# Fitting an antibody Fv to a leucine-rich helical surface

A surface that mixes exposed leucines with charged and polar side chains poses a chemical problem: a binder has to cover the hydrocarbon without stranding the polar groups away from water. The target here, a DUF5082 domain-containing protein from Actinomycetes, presents such a site, mostly on helices. All structures and binding outcomes described here are computed predictions, not measurements.

Target sequence: MHEQRILAQIRELEGVVHRLERVRDAVGEVDVQRLEDAGAGHWAGQRRVAFKTVFDEARSSHARISSEIGDAIGDCKSKQRALAGSINPLEHPLLSAEAYLIALN

Starting Fv: VH: QVQLQQSGPRLVRPSQTLSLTCAISGDSVSSQPVAWSWIRQSPSRGLEWLGRTLYFQQWLNDYAVSVKSRITVNPDTSRNQFTLQLNSVTPEDTALYYCARFLIKSFAFDIWGQGTLVTVSS VL: QSALTQPASVSGSPGQSITISCTGTSSDFGNSNDVSWYQQHPDKAPKVLLYEVSRRASGVSSRFSGSKSGNTASLTISGLQAEDQADYHCSSRDEDDNPVFGGGTKLTVL

Predicted structure:
Amino acid sequence: MHEQRILAQIRELEGVVHRLERVRDAVGEVDVQRLEDAGAGHWAGQRRVAFKTVFDEARSSHARISSEIGDAIGDCKSKQRALAGSINPLEHPLLSAEAYLIALN
Amino acid sequence: QVQLQQSGPRLVRPSQTLSLTCAISGDSVSSQPVAWSWIRQSPSRGLEWLGRTLYFQQWLNDYAVSVKSRITVNPDTSRNQFTLQLNSVTPEDTALYYCARFLIKSFAFDIWGQGTLVTVSS
Amino acid sequence: QSALTQPASVSGSPGQSITISCTGTSSDFGNSNDVSWYQQHPDKAPKVLLYEVSRRASGVSSRFSGSKSGNTASLTISGLQAEDQADYHCSSRDEDDNPVFGGGTKLTVL
């Protein structure tokens, strides 16, 4: 049935969200500031500036990756809600309730 | 600790209305994400789902096609129970009736009442 | 109607493994993970054993396991014990999202 296929799509997106959440958690375990502190020795002059420039770029990339993962999760959840909203709750009360339980979770 | 306690008459005459009540303890009839269901069992048809009531944005009902013209399942939030009414009964409605909690996400009945054998005869 | 077919009876000896089948006739059954299994002793209400094909309900022994391939779901009971003698029912979602039950299987432990 068409509505049961909508629920299957919502469940498939739930799997994608779980995988993205695991990636986000792994990225969050990388402590970029501690790596900078470990690498910032007693360098002086132009070498210290060059090291800091490279590390500032790494910090920016790490923050952007974290943000992009979060955006991807949000997009998946927005699609789940749109799919759930396409199920008529008066005609398919159980499927509608089940779809929203997944989408709002 | 969730329990379902059934009550109601055990003998009903043909053409009358069969009425059963299922009292809920340890949960709420308006709880989400569950549906409250009636199921009957007979030697000729086995287990047969009859209908459900659930609260999702509003009170909603679903009924099996075989009984849809005769069945009503009503929640009662003030008494924390739900009822079955089956109109115009015949001897073919003789069965062991169960209420049960249905977990929507699991698609399964996890808590059952004790059962009520209802006999329909003259 | 979406019928689920179970064998009427199966038997086994203590310590053996037995399997009870539940076969649907529609592609919706083949593509669904909404299969549950219930144990029913004489004069008792059914008790859920498994849901979502293979997930055990709380307190259910690991001797009970489930699987599904194509249009057939299976309940396997390993290390068969006398108290496993009961009726077993499968259930799934029909095309209207209503529960449908198999005809039941009587397990006899010899």

Numbering is sequential along each chain. Binder residues are marked VH or VL, and unmarked residues belong to the target. At the start, VH covers the stretch from Pro93 to Leu101, while VL reaches Gln4, Arg11, Leu95 and Glu98. Each step modifies the template, the best design so far, and is compared with it.

## Step 1: VL E95M

VL Glu95, in CDR-L3, only grazes Met1 and Gln4. Replacing it with methionine leaves predicted binding about the same, and the template stays. The new residue hydrogen-bonds to Gln4 through its backbone, which requires no particular side chain.

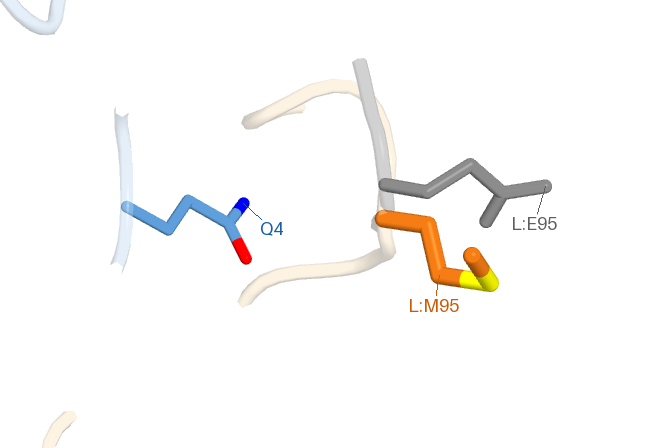
VL E95M beside Gln4, with the old side chain gray, the new one orange and the target residue blue. Dashes in these pictures mark polar contacts in a single prediction; only those that persist from model to model count as bonds in the text.

## Step 2: VL D28I/E95D/D97E

VL Asp28 and VL Glu95 brush Met1 and Gln4, while VL Asp97 hydrogen-bonds to Gln4 and rests against Leu95. The variant ties by the score and is set aside. VL Ile28 finds no lasting partner, VL Asp95 skims Gln4, and VL Glu97 meets Gln4 and Leu95 without the hydrogen bond. Salt bridges from VH Lys105 to Glu14 and VL Asp34 to Arg11 disappear, suggesting that they contribute little.

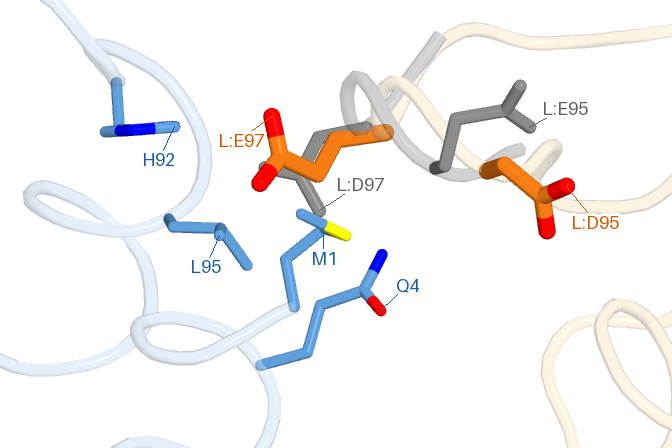
VL E95D/D97E with Met1, Gln4, His92 and Leu95.

## Step 3: VH F56L/L60V and VL D96G

In CDR-H2, VH Phe56 lies across Ser96, Ala97 and Tyr100, and VH Leu60 sits on Pro93. VL Asp96 has no regular partner. Together the substitutions are expected to hurt, so they are dropped. No reliable pose emerges; the smaller VH side chains may cover the helix less well, or glycine may loosen CDR-L3.

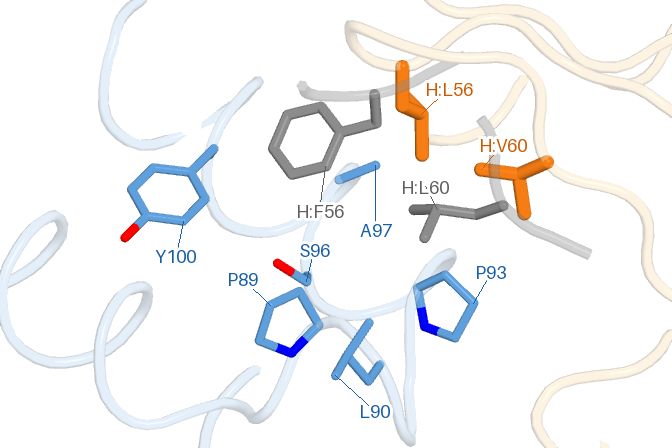
VH F56L/L60V near Pro93, Ser96, Ala97 and Tyr100.

## Step 4: VL D97Y

Tyrosine replaces the VL aspartate that contacts Gln4 and Leu95. This is predicted to weaken binding, and the template stands. The complex is too uncertain for contacts to be read, but a rigid aromatic ring may be hard to accommodate between those residues.

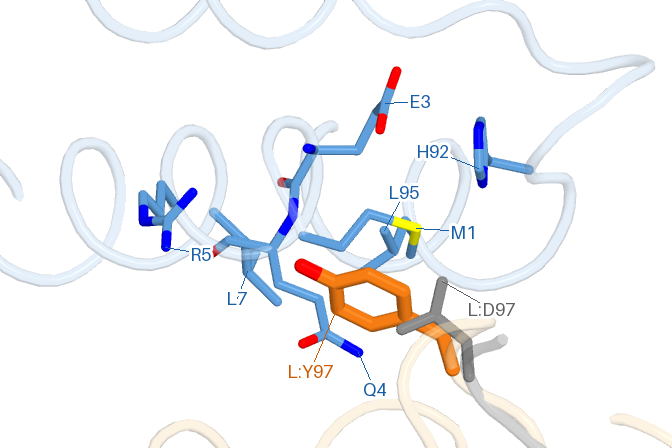
VL D97Y laid onto the template's pose, among residues including Gln4, Leu7, His92 and Leu95.

## Step 5: VH F56H

Histidine takes the place of the phenyl ring lying against Ser96, Ala97 and Tyr100. The modelled interface improves greatly, and this becomes the template. VH His56 preserves the packing and adds hydrogen bonds to Ser96 and the backbone of Ala97. Its ring probably satisfies polar groups that phenylalanine could only cover. Elsewhere, VH Leu60 gains Pro89, while the Glu14 and Arg11 salt bridges and a backbone hydrogen bond from VL Asp94 to Gln4 are lost.

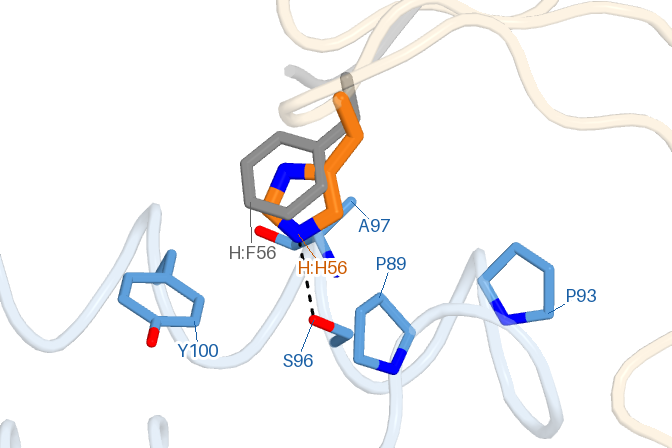
VH F56H with Ser96, Ala97, Tyr100 and the nearby target prolines.

## Step 6: VH H56T/L60M/N61M

These substitutions replace the new histidine, the leucine spanning Pro89, Leu90 and Pro93, and an asparagine at the edge of Pro93. The result is far inferior by the score and is discarded. It has no dependable pose. Loss of the histidine ring is a plausible cause, though either methionine could share the blame.

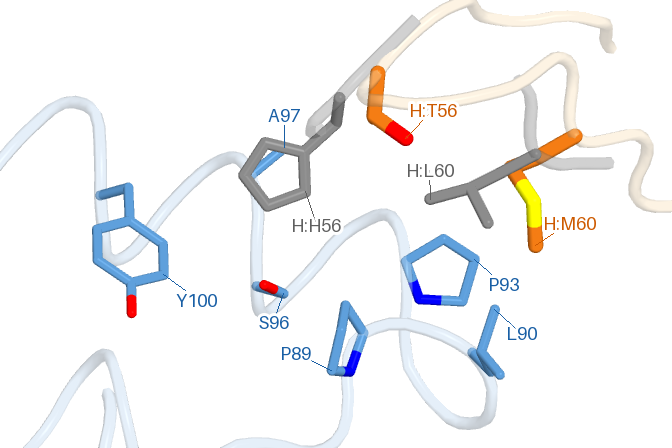
VH H56T/L60M facing Pro89, Leu90, Pro93, Ser96, Ala97 and Tyr100.

## Step 7: VH P33G

VH Pro33, in CDR-H1, leans on Leu101. Glycine here is predicted to strengthen binding and is carried forward. It hardly reaches Leu101, but VH Ile104 now packs against Ala97 and Leu101, and VH Lys105 leaves Leu101 to pair with Glu14. Removing proline's constraint may let the neighbouring CDR-H3 settle more favorably.

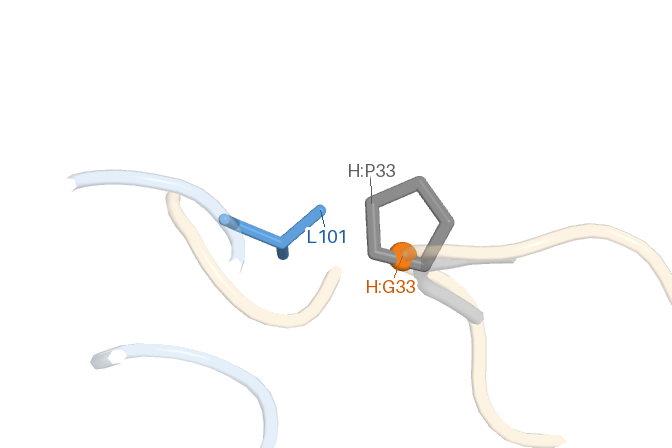
VH P33G next to Leu101.

## Step 8: VH G33L/L54N/H56E

VH Gly33 skims Leu101, VH Leu54 lightly touches Pro93 and Ala97, and VH His56 engages Ser96, Ala97 and Tyr100. Changing all three is expected to hurt badly, and the template is retained. The variant cannot be placed with confidence. One likely cost is exchanging a well-packed ring for a carboxylate that resists burial.

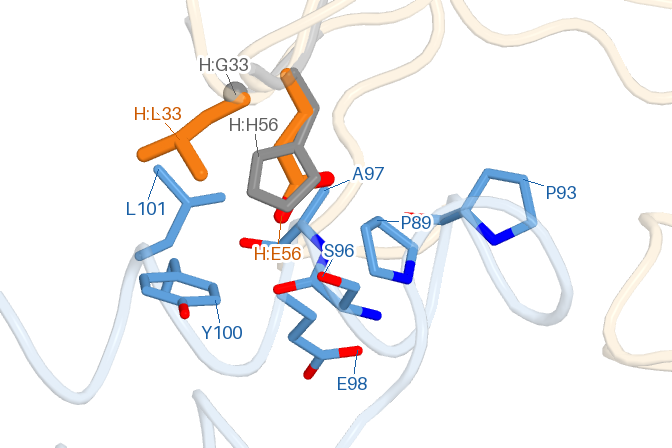
VH G33L/H56E laid onto the template's pose, near Ser96, Ala97, Glu98, Tyr100 and Leu101.

## Step 9: VH L60H/F102W/F107Y

VH Leu60 covers Pro89 and Pro93, and both CDR-H3 phenylalanines press on Leu94. With these substitutions the modelled interface deteriorates, so none is kept. VH His60 still packs, now against Leu90 and Pro93, but neither VH Trp102 nor VH Tyr107 holds a steady contact. The larger, more polar rings seem a poor fit around Leu94, although their effects are not isolated.

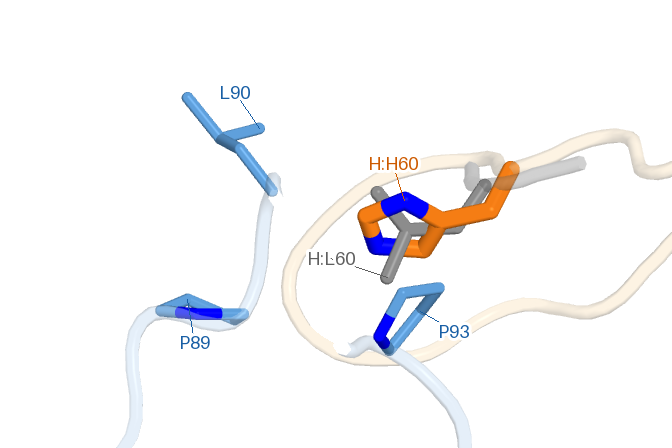
VH L60H with Pro89, Leu90 and Pro93.

## Step 10: VH R52F/H56S and VL D97M

In the template, VH Arg52 lies against Leu94, VH His56 bonds to Ser96, and VL Asp97 contacts Leu94 and Leu95. Predicted binding holds level, and the template is unchanged. VH Ser56 retains only Ala97, whereas VH Phe52 covers Pro93 and Leu94, VL Met97 reaches Met1, Gln4 and Leu95, and VH Gln57 picks up Tyr100. This added packing may compensate for the missing histidine.

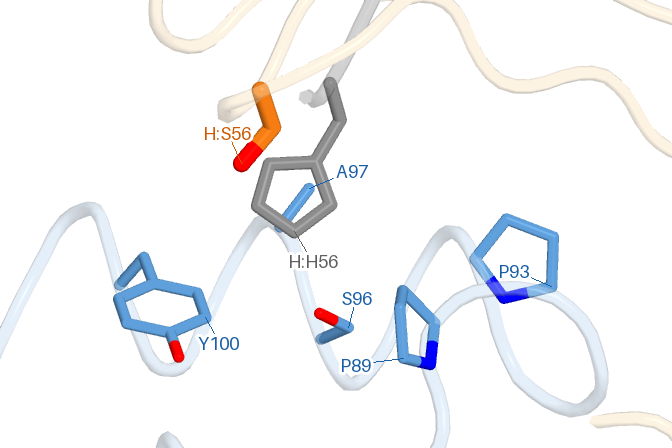
VH H56S near Pro93, Ser96, Ala97 and Tyr100.

## Step 11: VL E95Y

Tyrosine replaces a glutamate in glancing contact with Gln4. It is expected neither to help nor to hurt and is not adopted. Like methionine earlier, it bonds to Gln4 through its backbone, so side-chain identity appears to matter little here.

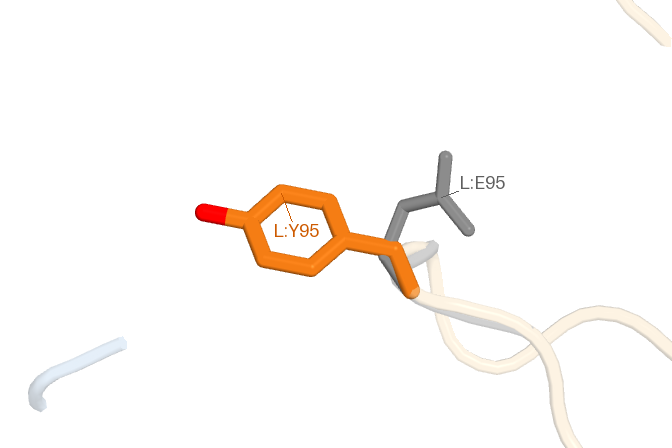
VL E95Y, with no target residue close enough to be drawn.

## Step 12: VL D97S

The aspartate beside Leu94 and Leu95 shrinks to serine. By the score the designs are comparable, and the template stays. VL Ser97 keeps the Leu95 contact, suggesting that the negative charge is dispensable. VL Asp34 meanwhile loses its bridge to Arg11 and sits near the like-charged Glu98.

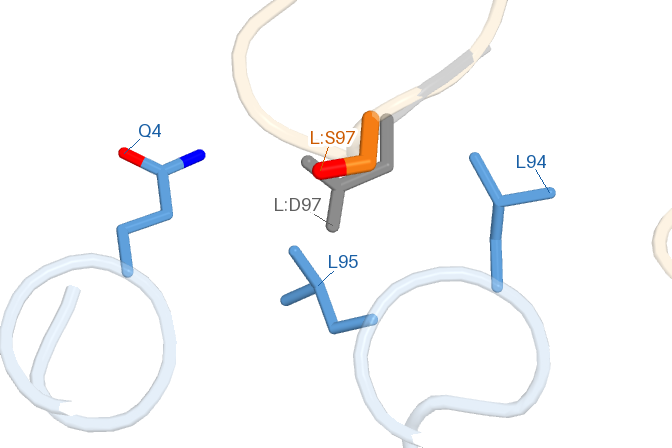
VL D97S with Gln4, Leu94 and Leu95.

## Step 13: VH L60W/I104P and VL D97P

VH Ile104 nestles among Leu94, Ala97, Glu98 and Leu101. VH Leu60 covers Pro89 and Pro93, and VL Asp97 meets Leu94 and Leu95. This combination is predicted to weaken binding sharply and is rejected. No trustworthy pose remains. Losing the central isoleucine is probably costly, and the prolines could distort both CDR3 loops.

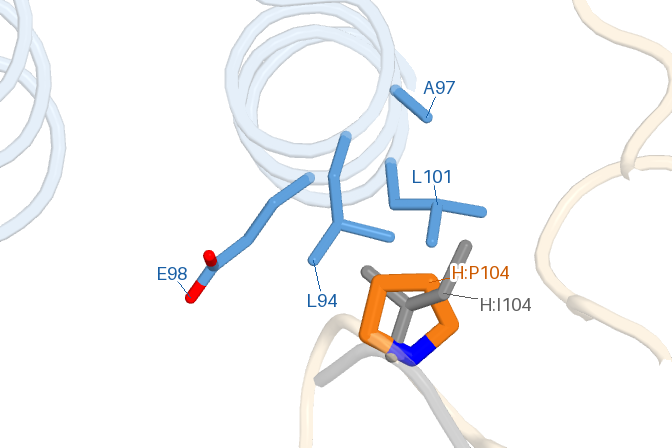
VH I104P among Leu94, Ala97, Glu98 and Leu101.

## Step 14: VH G33H/L60F/F107M

VH Gly33 just reaches Leu101, VH Leu60 rests on the target prolines, and VH Phe107 touches Leu94. The modelled interface fares about as well as before, leaving the template in place. VH His33 packs against Leu101, VH Phe60 adds Leu90, and VH Met107 spans Leu94 and Glu98. These positions appear to have room for alternatives, but the contacts do not explain why broader packing brings no gain.

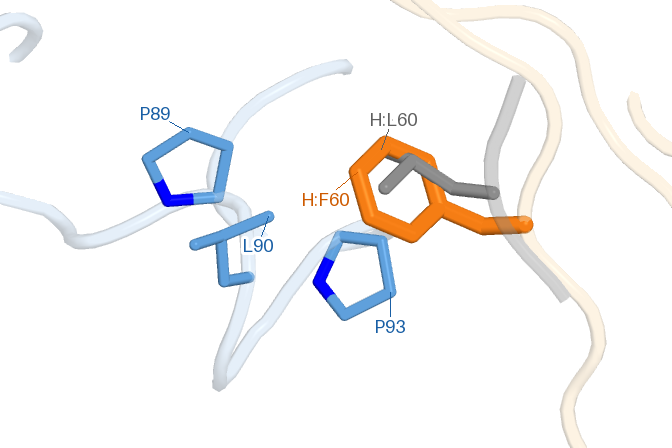
VH L60F beside Pro89, Leu90 and Pro93.

## Step 15: VH R52Y/L54D and VL E95D

VH Arg52 flanks Leu94, VH Leu54 brushes Pro93 and Ala97, and VL Glu95 grazes Gln4. The substitutions are expected to hurt severely and are left behind. There is no credible pose to inspect. Since VL Asp95 and an aromatic at VH 52 each appear in earlier neutral variants, suspicion falls on VH Asp54, a charge beside nonpolar residues.

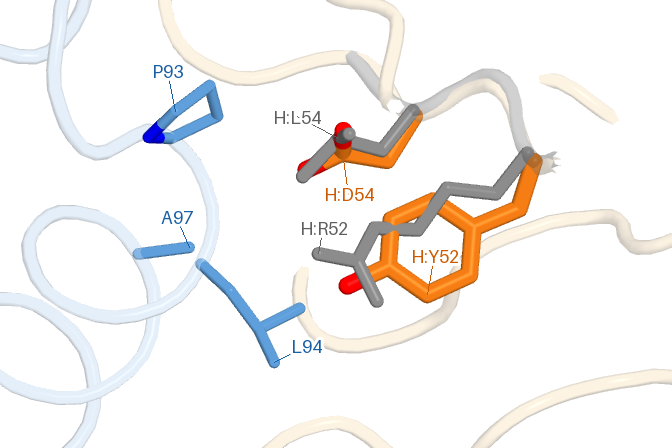
VH R52Y/L54D laid onto the template's pose, with Pro93, Leu94 and Ala97.

## Step 16: VL D97G

Glycine removes the side chain that meets Leu94 and Leu95. Predicted binding scarcely moves, and the template is kept. VL Gly97 makes only faint contact with Met1, Gln4 and Leu94, while VH Leu54 gains Pro93 and VH Leu60 gains Leu90. Packing from VL 97 seems either minor or easily replaced.

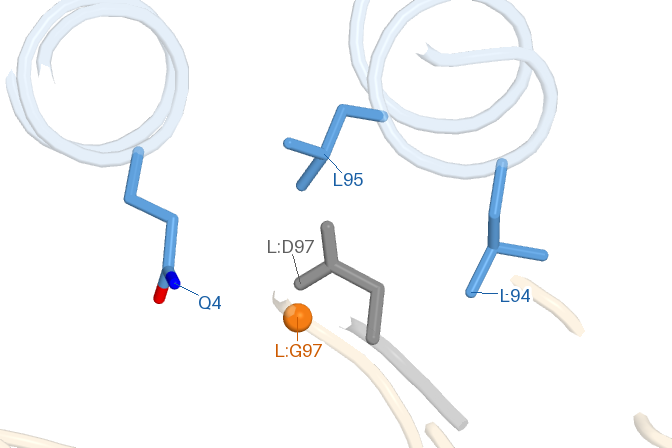
VL D97G near Gln4, Leu94 and Leu95.

## Step 17: VH G33Q/K105L and VL D97S

VH Lys105 pairs with Glu14 and lies along Ile102, VH Gly33 skims Leu101, and VL Asp97 touches Leu94 and Leu95. The variant is superior by the score and becomes the template. VH Leu105 gives up the salt bridge and covers Leu101 and Ile102. VH Gln33 stays marginal, VL Ser97 packs against Leu95, and both that serine and the VL Glu95 backbone hydrogen-bond to Gln4. Serine alone was neutral, so the leucine's hydrophobic fit is an attractive explanation, but the gain belongs to the combination.

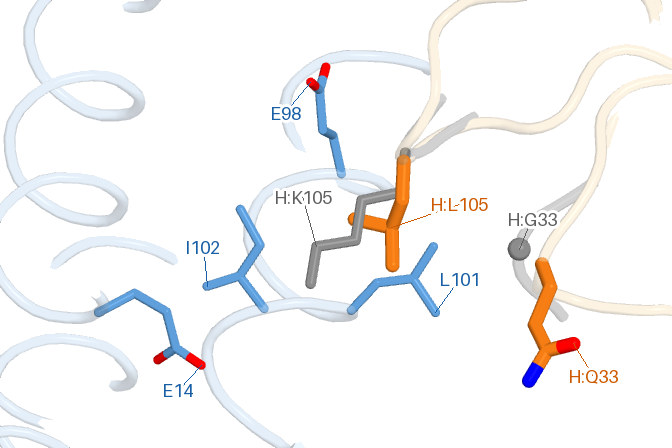
VH G33Q/K105L with Glu14, Glu98, Leu101 and Ile102.

## Step 18: VH F107I

Isoleucine replaces one of the phenylalanines on Leu94. No appreciable change in binding is predicted, and the template stands. VH Ile107 leaves Leu94 and only brushes Arg11 and Glu98, and the VL hydrogen bonds to Gln4 are lost. VH Leu54 and VL Ser97 now contact Leu94, which may make up the difference.

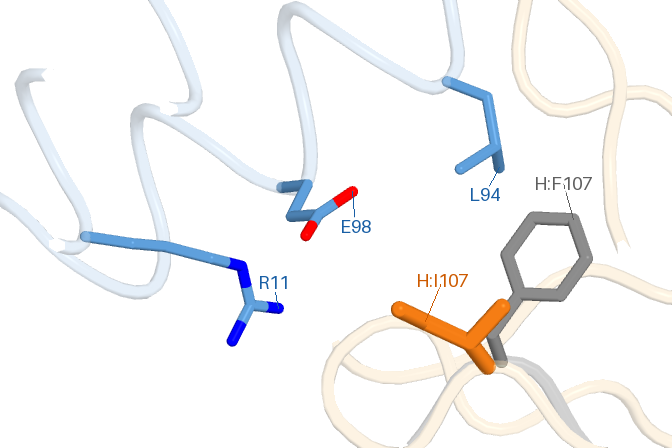
VH F107I with Arg11, Leu94 and Glu98.

## What this target asks of a binder

The best design is that of step 17, carrying VH P33Q/F56H/K105L and VL D97S. It is predicted to bind far more strongly than the starting Fv, and its interface is modelled with confidence.

Final Fv: VH: QVQLQQSGPRLVRPSQTLSLTCAISGDSVSSQQVAWSWIRQSPSRGLEWLGRTLYHQQWLNDYAVSVKSRITVNPDTSRNQFTLQLNSVTPEDTALYYCARFLILSFAFDIWGQGTLVTVSS VL: QSALTQPASVSGSPGQSITISCTGTSSDFGNSNDVSWYQQHPDKAPKVLLYEVSRRASGVSSRFSGSKSGNTASLTISGLQAEDQADYHCSSRDEDSNPVFGGGTKLTVL

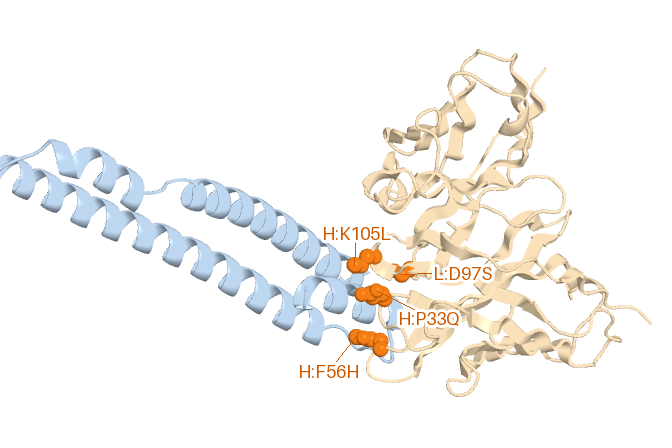
The final complex, with the target pale blue, the binder pale orange and side chains that differ from the start as orange spheres.

The predictions favor broad nonpolar coverage from VH. VH Phe102, VH Phe107 and VH Arg52 gather around Leu94, VH Leu54 and VH Leu60 cover Pro93, and the aliphatic VH Ile104 and VH Leu105 extend the packing to Leu101 and Ile102. The clearest single preference is histidine at VH 56, a ring that both packs and hydrogen-bonds to Ser96. At VH 33, being free of proline seems to matter more than being small.

The edges look more forgiving. VL 95 accepts varied side chains, and VL 97 accepts small or flexible ones. VL Arg93 pairs with Glu98 in both the starting and final models, though it is never varied, while the salt bridges to Glu14 and Arg11 appear expendable.

The predictions disfavor tyrosine at VL 97. On the weaker evidence of combined substitutions, they also argue against acidic residues at VH 54 and VH 56, proline at VH 104 or VL 97, and enlarging both CDR-H3 rings around Leu94.